# Edits to a minibinder against endoribonuclease YbeY

The site on endoribonuclease YbeY from Alphaproteobacteria posed a mixed chemical problem. Aliphatic residues on its strands lay beside a helix bearing methionine and phenylalanine, with acidic side chains scattered around them. A binder had to cover the nonpolar surface without stranding those charges away from water.

Target sequence: MNAVDLIVEDDAWSSLAGKTRLVEEAISAACKELPDRTPGVVAILLGGDEGVASMNAQFRGKAGATNVLSFPAGEHADNHLGDIALAHGVIQREAEDRDIALADHLRHLIIHGFLHLQGFDHQQDDEAEVMEAIERRALARLGVADPYPNEDPGPGPHSE

Starting minibinder: DEEEEFIALAKNYDDSEEVLKFAFKFFKKNGILDEDVDEGSEKGVRYARFLLRIFEYFIEANN

The predicted pose of the binder on its target:
């Protein structure tokens, strides 16, 4: 399992108990689905919407908050895999809209961000299918429902 | 300009207190950190170091 450096910056996260265990278990579950994972420390920031929006604008050139940002470490970073920033307000609103627990949505987004640090992407359909399959398997280890309920969990759409 | 100064700071990042002090000032000015973050606290320092690491990535990606 990659070592985790958890930073809780926004007070809104105070309502979530067991944050350290939750984050570590999510990373562990993802690692079990990745036989050739890249080692290194994962820093995880539990932040707020304003802070994440500032990072998004400053480092991605994009406006507004998003639920999760992933920043892979540079090739010269010693023992550091990368950094993940999570926006409480966006994540809470998404969980409410989907009628799922905040903790479960957070678990998914941590795994999602971690897969980006491992070099996965979802800009094309085939990449998205690989990444989503790993996410589903990792979440299943945690007892978390499939986060992609409107998609066929099998070999994909019947566009074969 | 501020972005050029920040890039130069990030390229020289070494966990020194002086680098962290400039990072706090810059991040507070740009709304990334709340103005009342305690620069002497472990929480504040860890957050500033988090931000400095992602600036290092940003510089490498643009080289």
């Amino acid at each position: 399992m990659n070592a985790v450096d958890l930073i809780v910056e926004d007070d809104a996260w105070s309502s979530l108990a067991g944050k350290t265990r939750l984050v570590e278990e999510a990373i562990s579950a993802a690692c079990k689905e990745l036989p050739d994972r890249t080692p290194g420390v994962v820093a995880i920031l539990l932040g707020g919407d304003e802070g994440v929006a500032s990072m998004n604008a400053q480092f991605r050139g994009k406006a507004g908050a998003t639920n999760v940002l992933s920043f892979p470490a540079g090739e010269h970073a010693d023992n550091h895999l990368g950094d993940i920033a999570l926006a409480h307000g966006v994540i809470q609103r998404e969980a409410e809209d989907r009628d799922i627990a905040l903790a479960d949505h957070l678990r998914h987004l941590i795994i999602h961000g971690f897969l980006h640090l491992q070099g996965f992407d979802h800009q094309q359909d085939d990449e998205a299918e690989v990444m989503e399959a790993i996410e589903r398997r990792a979440l299943a280890r945690l007892g978390v429902a499939d986060p992609y309920p409107n998609e066929d969990p099998g070999p994909g759409p019947h566009s074969e | 300009d501020e972005e050029e100064e920040f890039i130069a700071l990030a390229k020289n990042y070494d966990d020194s207190e002086e680098v962290l002090k400039f990072a706090f000032k810059f991040f507070k000015k740009n709304g990334i950190l709340d103005e009342d973050v305690d620069e002497g606290s472990e929480k504040g320092v860890r957050y500033a170091r988090f931000l400095l690491r992602i600036f290092e990535y940003f510089i490498e990606a643009n080289n």

All structures and changes in binding came from computational prediction, with nothing measured at the bench. The starting binder met the site mainly through its third helix. Each candidate was made by editing the current lead, initially the starting design, and was compared with it.

## p.Tyr47Lys and p.Glu60Asn

Together, p.Tyr47Lys and p.Glu60Asn were predicted to be tolerated, leaving the current lead in place. In helix 3, binder Tyr47 had rested on target Glu9, Leu45 and Met55, while binder Glu60 had touched target Gly74 and hydrogen-bonded to the Glu75 backbone. The candidate's pose was too uncertain to show what replaced these contacts.

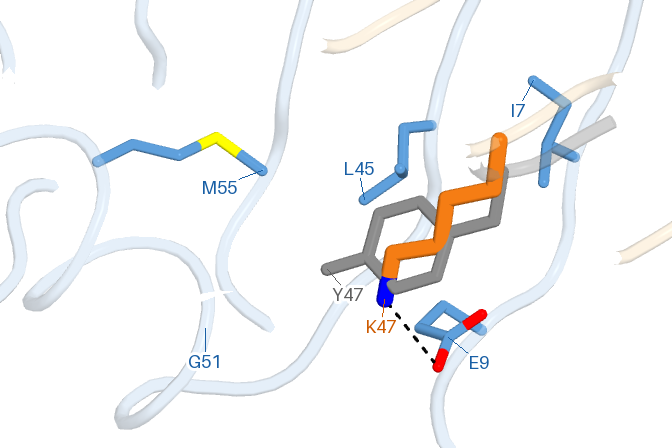
Binder p.Tyr47Lys near target Ile7, Glu9, Leu45, Gly51 and Met55, with the old side chain gray, the new one orange and target residues blue. Only one of the repeated predictions is pictured each time, with dashes for its possible hydrogen bonds; only those that persist from model to model count as bonds in the text.

## p.Phe55Tyr

With p.Phe55Tyr, the modelled interaction was essentially unchanged, and the edit was not kept. Binder Phe55, in helix 3, had leaned against target Phe59. Tyrosine preserved the ring and added a hydroxyl, but could not be placed reliably.

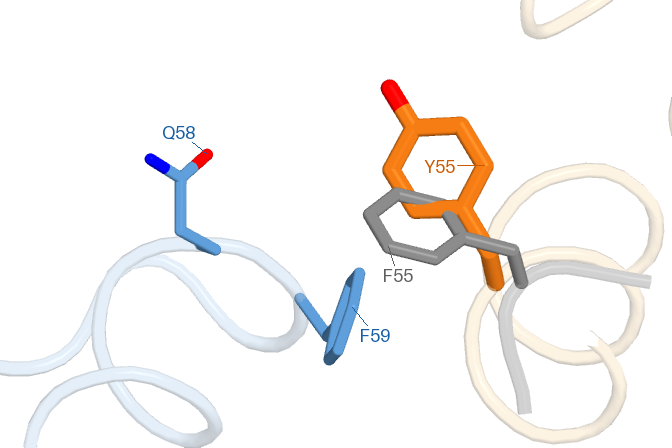
Binder p.Phe55Tyr beside target Gln58 and Phe59.

## p.Ile32Val and p.Phe55Met

The candidate carrying p.Ile32Val and p.Phe55Met ranked level with the current lead, which was retained. Binder loop residue Ile32 had only grazed target Ser54, whereas valine lay against target Gln58. Binder Met55 kept the contact with target Phe59, suggesting that an aromatic ring was not essential there.

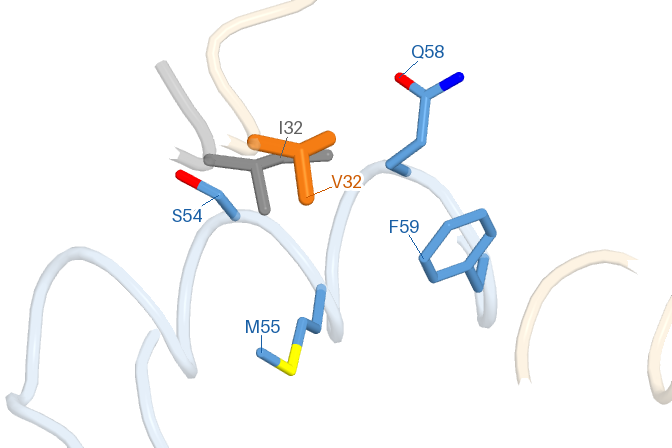
Binder p.Ile32Val with target Ser54, Met55, Gln58 and Phe59.

## p.Arg46Lys and p.Arg53Leu

Combining p.Arg46Lys with p.Arg53Leu weakened the modelled interaction, and both were dropped. Binder Arg46 had formed a salt bridge with target Asp5, hydrogen-bonded to the Leu6 backbone and touched Ile7. Further along helix 3, Arg53 had paired with target Asp83 and hydrogen-bonded to His80. Lysine has fewer hydrogen-bond donors and leucine has no charge, so either edit could have been responsible; no dependable pose emerged.

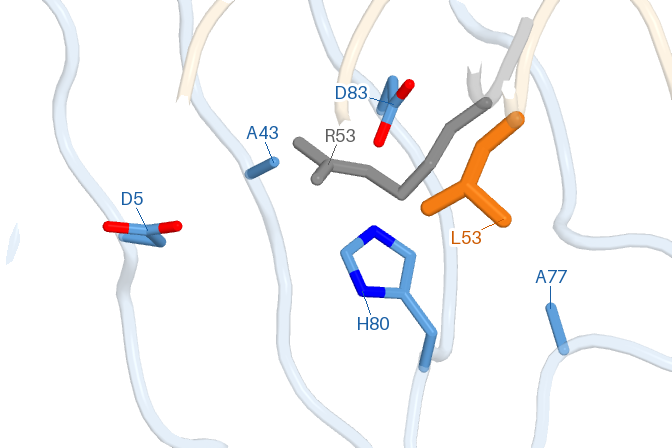
Binder p.Arg53Leu with target Asp5, Ala43, Ala77, His80 and Asp83.

## p.Asp34Lys and p.Tyr57Arg

The edits p.Asp34Lys and p.Tyr57Arg were predicted to be advantageous, and this candidate became the current lead. Binder loop position 34 had no persistent target contact before or after. In helix 3, Tyr57 had covered target Phe71 and Pro72, while arginine lay along target Ala73 and Gly74. Both edits made the binder more positive, which may have suited the acidic site, but their contributions were not separated.

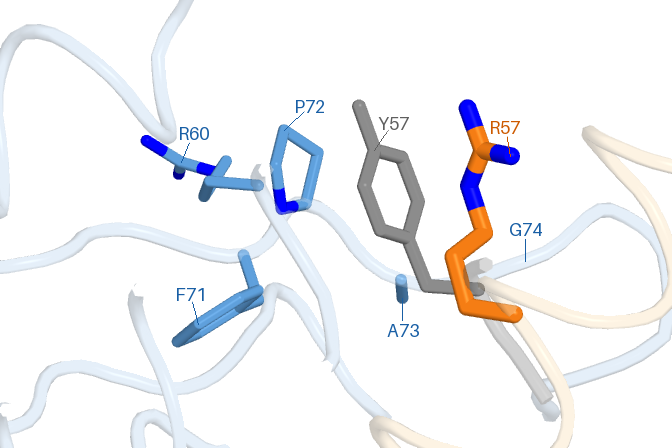
Binder p.Tyr57Arg with target Arg60, Phe71, Pro72, Ala73 and Gly74.

## p.Gly31His and p.Lys34His

Introducing p.Gly31His and p.Lys34His made little difference to the ranking, so neither was adopted. Binder loop position 31 kept its hydrogen bond to target Ser54, a backbone interaction needing no particular side chain. Binder His34 merely brushed target Glu50, where lysine had made no lasting contact.

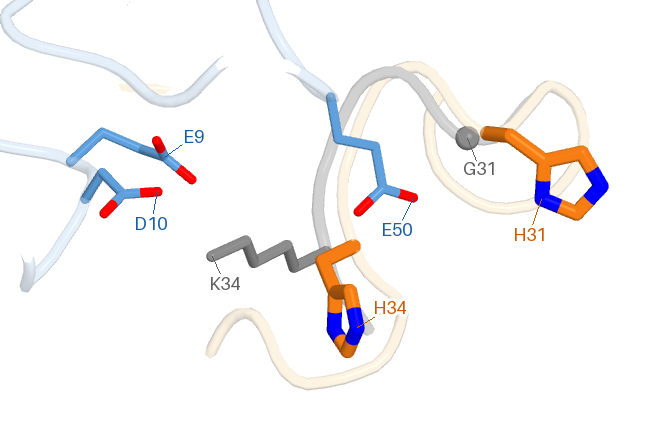
Binder p.Gly31His and p.Lys34His with target Glu9, Asp10 and Glu50.

## p.Phe50Ser and p.Leu51Val

The pair p.Phe50Ser and p.Leu51Val ranked lower and was discarded. Binder Phe50, in helix 3, had nestled among target Ile7, Ala43, Leu45, Met55, Asp83, Ile84 and Ala85, and binder Leu51 had touched target Met55. Serine would probably leave this largely nonpolar pocket unfilled, although the pose was unresolved and the valine's share unknown.

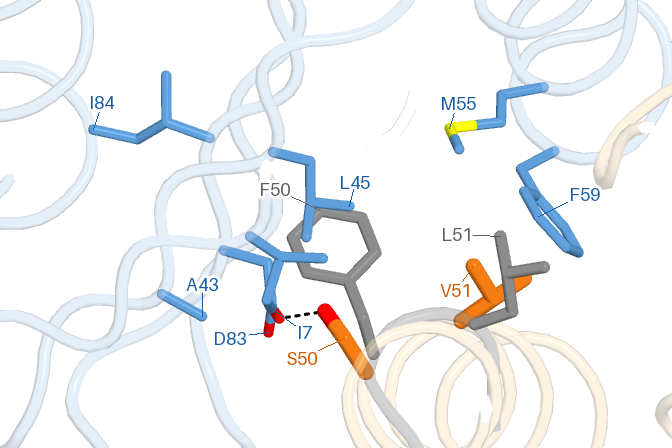
Binder p.Phe50Ser and p.Leu51Val with target Ile7, Ala43, Leu45, Met55, Phe59, Asp83 and Ile84.

## p.Phe50Trp and p.Ile54Leu

The modelled interaction became much weaker with p.Phe50Trp and p.Ile54Leu, which were rejected. Binder Phe50 had filled the strand pocket, while Ile54, a helical turn away, had met target Phe59, Phe71 and Asp83. The larger indole may not have fitted, or leucine's different branching may have disturbed packing. Without a reliable pose, neither explanation could be preferred.

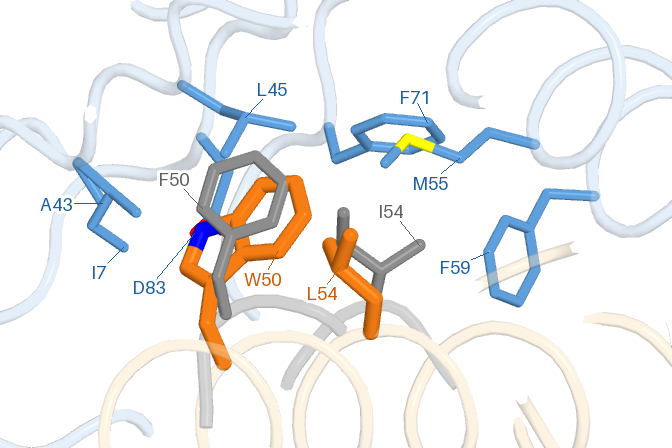
Binder p.Phe50Trp and p.Ile54Leu with target Ile7, Ala43, Leu45, Met55, Phe59, Phe71 and Asp83.

## p.Phe50Tyr

On its own, p.Phe50Tyr was predicted to be severely damaging and was not retained. The only addition was a hydroxyl on the binder ring that had sat against target Ile7, Leu45 and their neighbours. The new pose was uncertain, but the pocket plausibly lacked room or a suitable hydrogen-bond partner for that group.

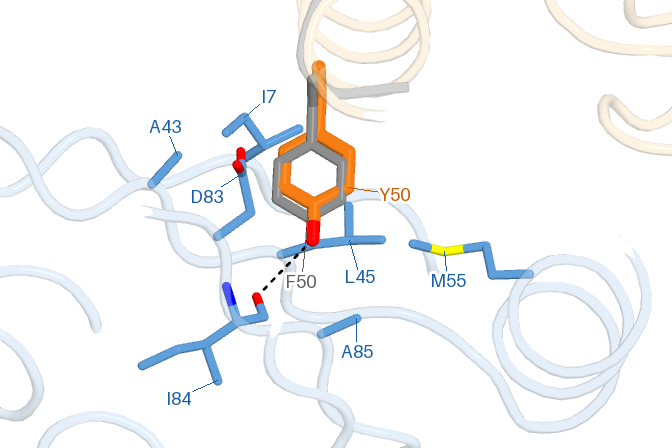
Binder p.Phe50Tyr with target Ile7, Ala43, Leu45, Met55, Asp83, Ile84 and Ala85.

## p.Leu51Tyr

The edit p.Leu51Tyr ranked below the current lead and was set aside. Binder Leu51 had made an aliphatic contact with Met55 on the target helix. A rigid phenol may have been too bulky there, though no trustworthy pose was available to support this.

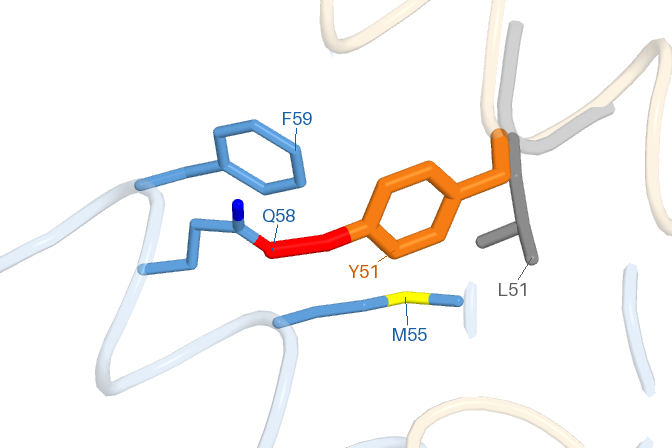
Binder p.Leu51Tyr beside target Met55, Gln58 and Phe59.

## p.Leu51Val and p.Phe58Trp

With p.Leu51Val and p.Phe58Trp, the modelled interaction grew much stronger, and both entered the current lead. Binder position 51 exchanged its contact with target Met55 for one with Phe59. Binder Trp58, also in helix 3, met target Phe59 as phenylalanine had, but offered a broader ring system. The smaller and larger side chains may together have fitted this aromatic residue more closely; neither was tested alone.

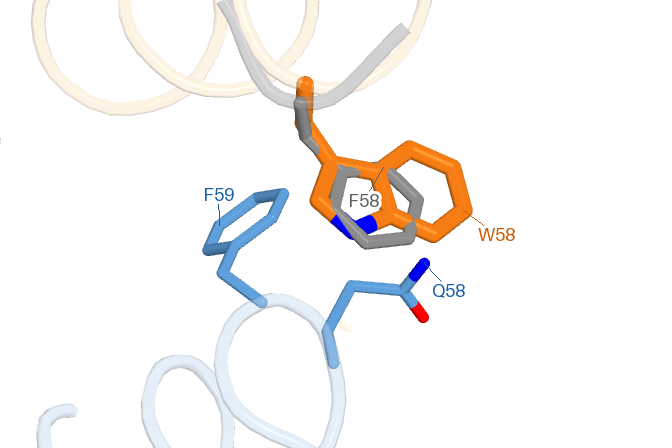
Binder p.Phe58Trp beside target Gln58 and Phe59.

## p.Tyr47Trp

The candidate with p.Tyr47Trp ranked lower and went no further. Binder Tyr47 had touched target Glu9 and Leu45, but tryptophan reached only Glu9. Binder Lys43 lost its hydrogen bond to the target Glu9 backbone and its salt bridge with Asp11, and binder Phe50 lost target Ile84. Binder Asn30 and Ile32 gained contacts with the target helix, yet the extra bulk apparently unsettled the strand side.

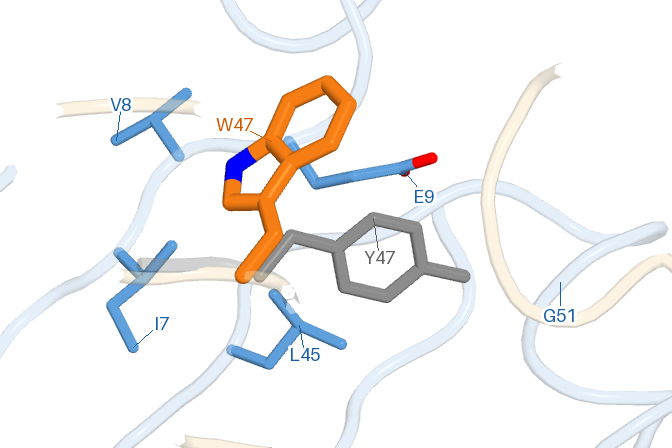
Binder p.Tyr47Trp with target Ile7, Val8, Glu9, Leu45 and Gly51.

## p.Lys34Tyr and p.Phe50Ser

Jointly, p.Lys34Tyr and p.Phe50Ser were predicted to be highly damaging, and the current lead stood. Binder Lys34, which by now formed a salt bridge with target Glu50, gave way to a tyrosine that touched target Glu9 and hydrogen-bonded to Asp10. Binder Ser50 hydrogen-bonded to target Asp83 but packed only against Leu45, and binder Lys43 lost target Glu9 and Asp11. The new polar contacts seemingly could not offset a vacated pocket and broken salt bridges.

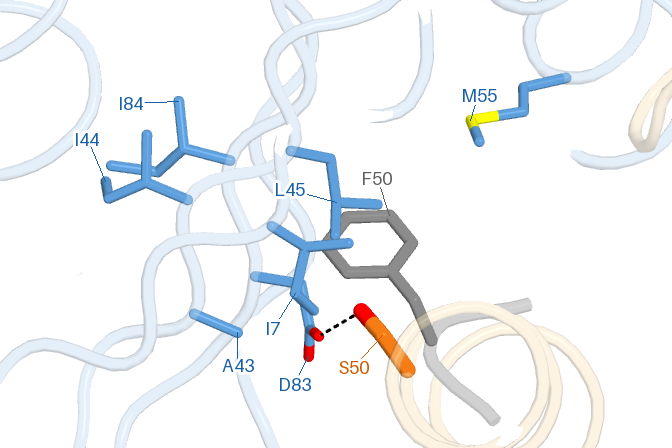
Binder p.Phe50Ser with target Ile7, Ala43, Ile44, Leu45, Met55, Asp83 and Ile84.

## p.Arg57Trp and p.Trp58Ser

A far weaker modelled interaction followed p.Arg57Trp and p.Trp58Ser, so both were abandoned. In the current lead, binder Arg57 had hydrogen-bonded to the backbone of target Phe71 and Pro72 and paired with Asp83. Tryptophan replaced this network with packing against target Arg60 and Phe71. Binder Ser58 still touched target Phe59 but offered little surface, and binder Lys43 again lost target Glu9 and Asp11. Either edit could have caused the decline.

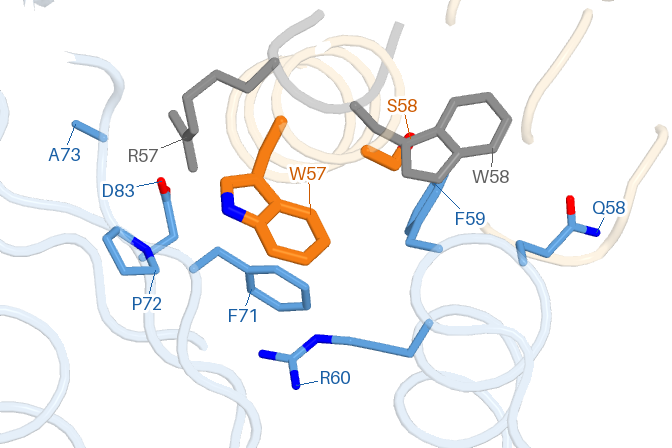
Binder p.Arg57Trp and p.Trp58Ser with target Gln58, Phe59, Arg60, Phe71, Pro72, Ala73 and Asp83.

## p.Tyr47Ala

The edit p.Tyr47Ala ranked higher and was carried into the current lead. Where binder Tyr47 had pressed against target Glu9 and Leu45, alanine only skimmed those residues and Ile7. Binder Asn30 gained a backbone hydrogen bond to target Ser54, and binder Ile32 gained packing with target Met55 and Phe59. Tryptophan at position 47 had brought the same gains, but alanine spared the Lys43 and Phe50 contacts, suggesting that less bulk let the binder settle without strain.

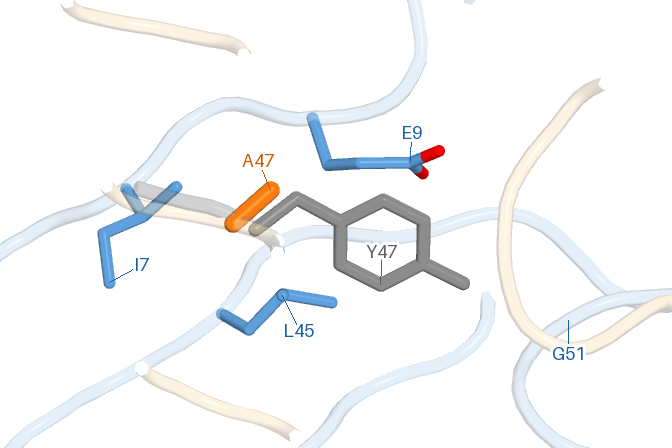
Binder p.Tyr47Ala with target Ile7, Glu9, Leu45 and Gly51.

## p.Glu3Arg

Under p.Glu3Arg, the modelled interaction weakened, and the glutamate was kept. Neither residue at this position in binder helix 1 made steady contact with the target, so the contacts did not explain the result.

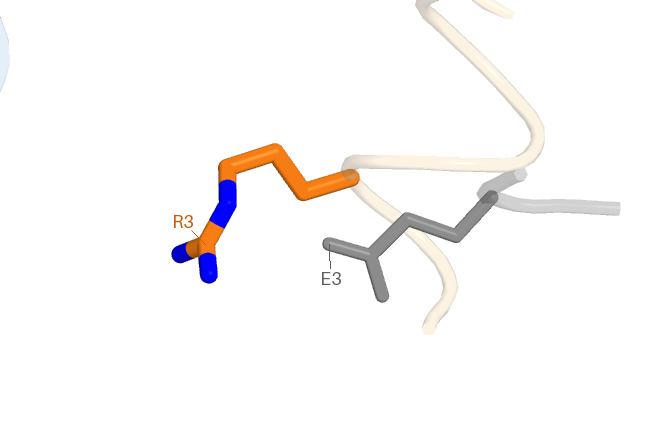
Binder p.Glu3Arg, with the old binder laid onto the new pose and no target residue close enough to be drawn.

## p.Arg53Gln and p.Ile54Arg

The combination of p.Arg53Gln and p.Ile54Arg ranked far lower and was rejected. Binder Arg53 had engaged target His80 and Asp83, and binder Ile54 had lain against target Phe59, Phe71 and Asp83. The edits removed a charge beside the aspartate and put one where an aliphatic group had met aromatic rings. Both were plausible costs, but the pose remained undetermined.

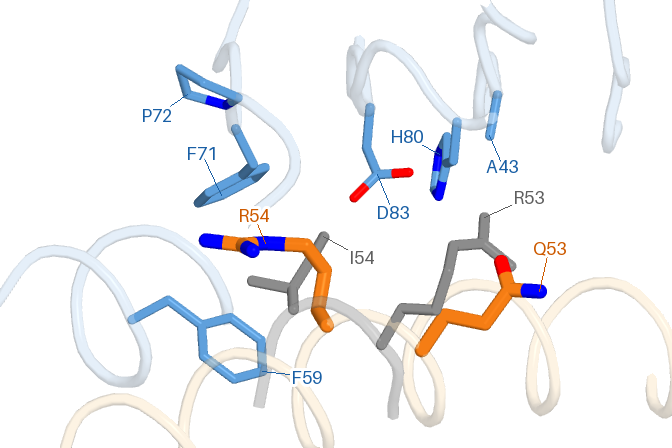
Binder p.Ile54Arg and p.Arg53Gln with target Ala43, Phe59, Phe71, Pro72, His80 and Asp83.

## p.Ile32Val and p.Arg57Lys

Although chemically conservative, p.Ile32Val and p.Arg57Lys were predicted to be very damaging and were not adopted. Binder Val32 kept target Ser54 and Met55 but lost Gln58 and Phe59, and binder Asn30 lost its bond to Ser54. Binder Lys57 retained the hydrogen bond to the target Pro72 backbone, without the Phe71 bond or Asp83 salt bridge. Valine had been tolerated earlier, when position 32 barely reached the target, so that result could not clear it here.

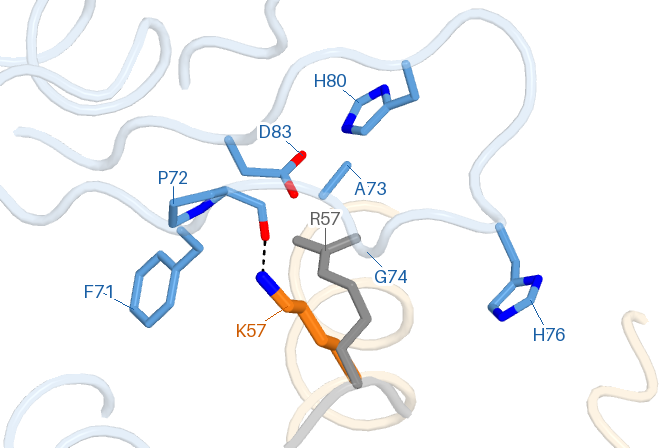
Binder p.Arg57Lys with target Phe71, Pro72, Ala73, Gly74, His76, His80 and Asp83.

## The resulting design

The best design carried p.Asp34Lys, p.Tyr47Ala, p.Leu51Val, p.Tyr57Arg and p.Phe58Trp. It ranked far above the start, with a confidently predicted interface.

Final sequence: DEEEEFIALAKNYDDSEEVLKFAFKFFKKNGILKEDVDEGSEKGVRAARFVLRIFERWIEANN

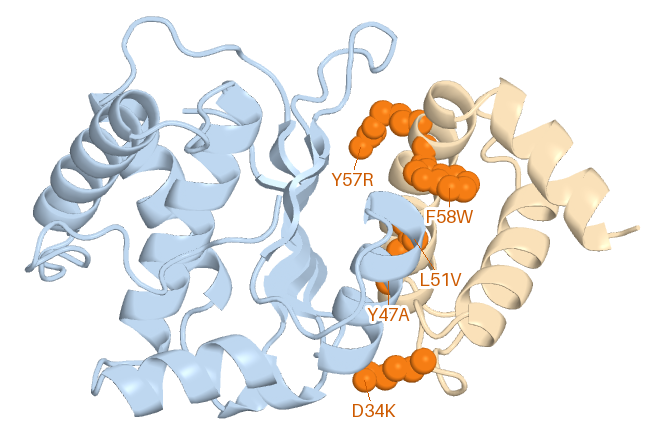
The whole final complex, with the target pale blue, the binder pale orange and side chains differing from the start as orange spheres.

## What the predictions favored

The predictions favored phenylalanine at binder position 50, filling the pocket around target Ile7, Ala43, Leu45, Ile84 and Ala85. Tyrosine there was damaging by itself, and every candidate with serine or tryptophan ranked lower. Binder Ile32, Val51, Ile54, Phe55 and Trp58 formed a second nonpolar cluster around target Phe59, with Trp58 also hydrogen-bonding to the target Gln58 backbone. Position 55 accepted tyrosine or methionine in early candidates, while alanine was preferred to large aromatics at 47.

Around these patches, the favored design matched basic side chains to target acids: Lys34 to Asp10, Lys43 to Asp11, Arg46 to Asp5, and Arg53 and Arg57 to Asp83. Arginine seemed especially suited to binder position 57, where it also bonded to the target backbone, although the evidence for all these residues came from paired edits or contacts alone.

The predictions argued against changing binder Phe50, adding bulk at 47 or 51, or replacing the interface arginines. Added positive charge was no general remedy, since arginine at the distant position 3 ranked lower; charge appeared most useful beside a specific acidic partner.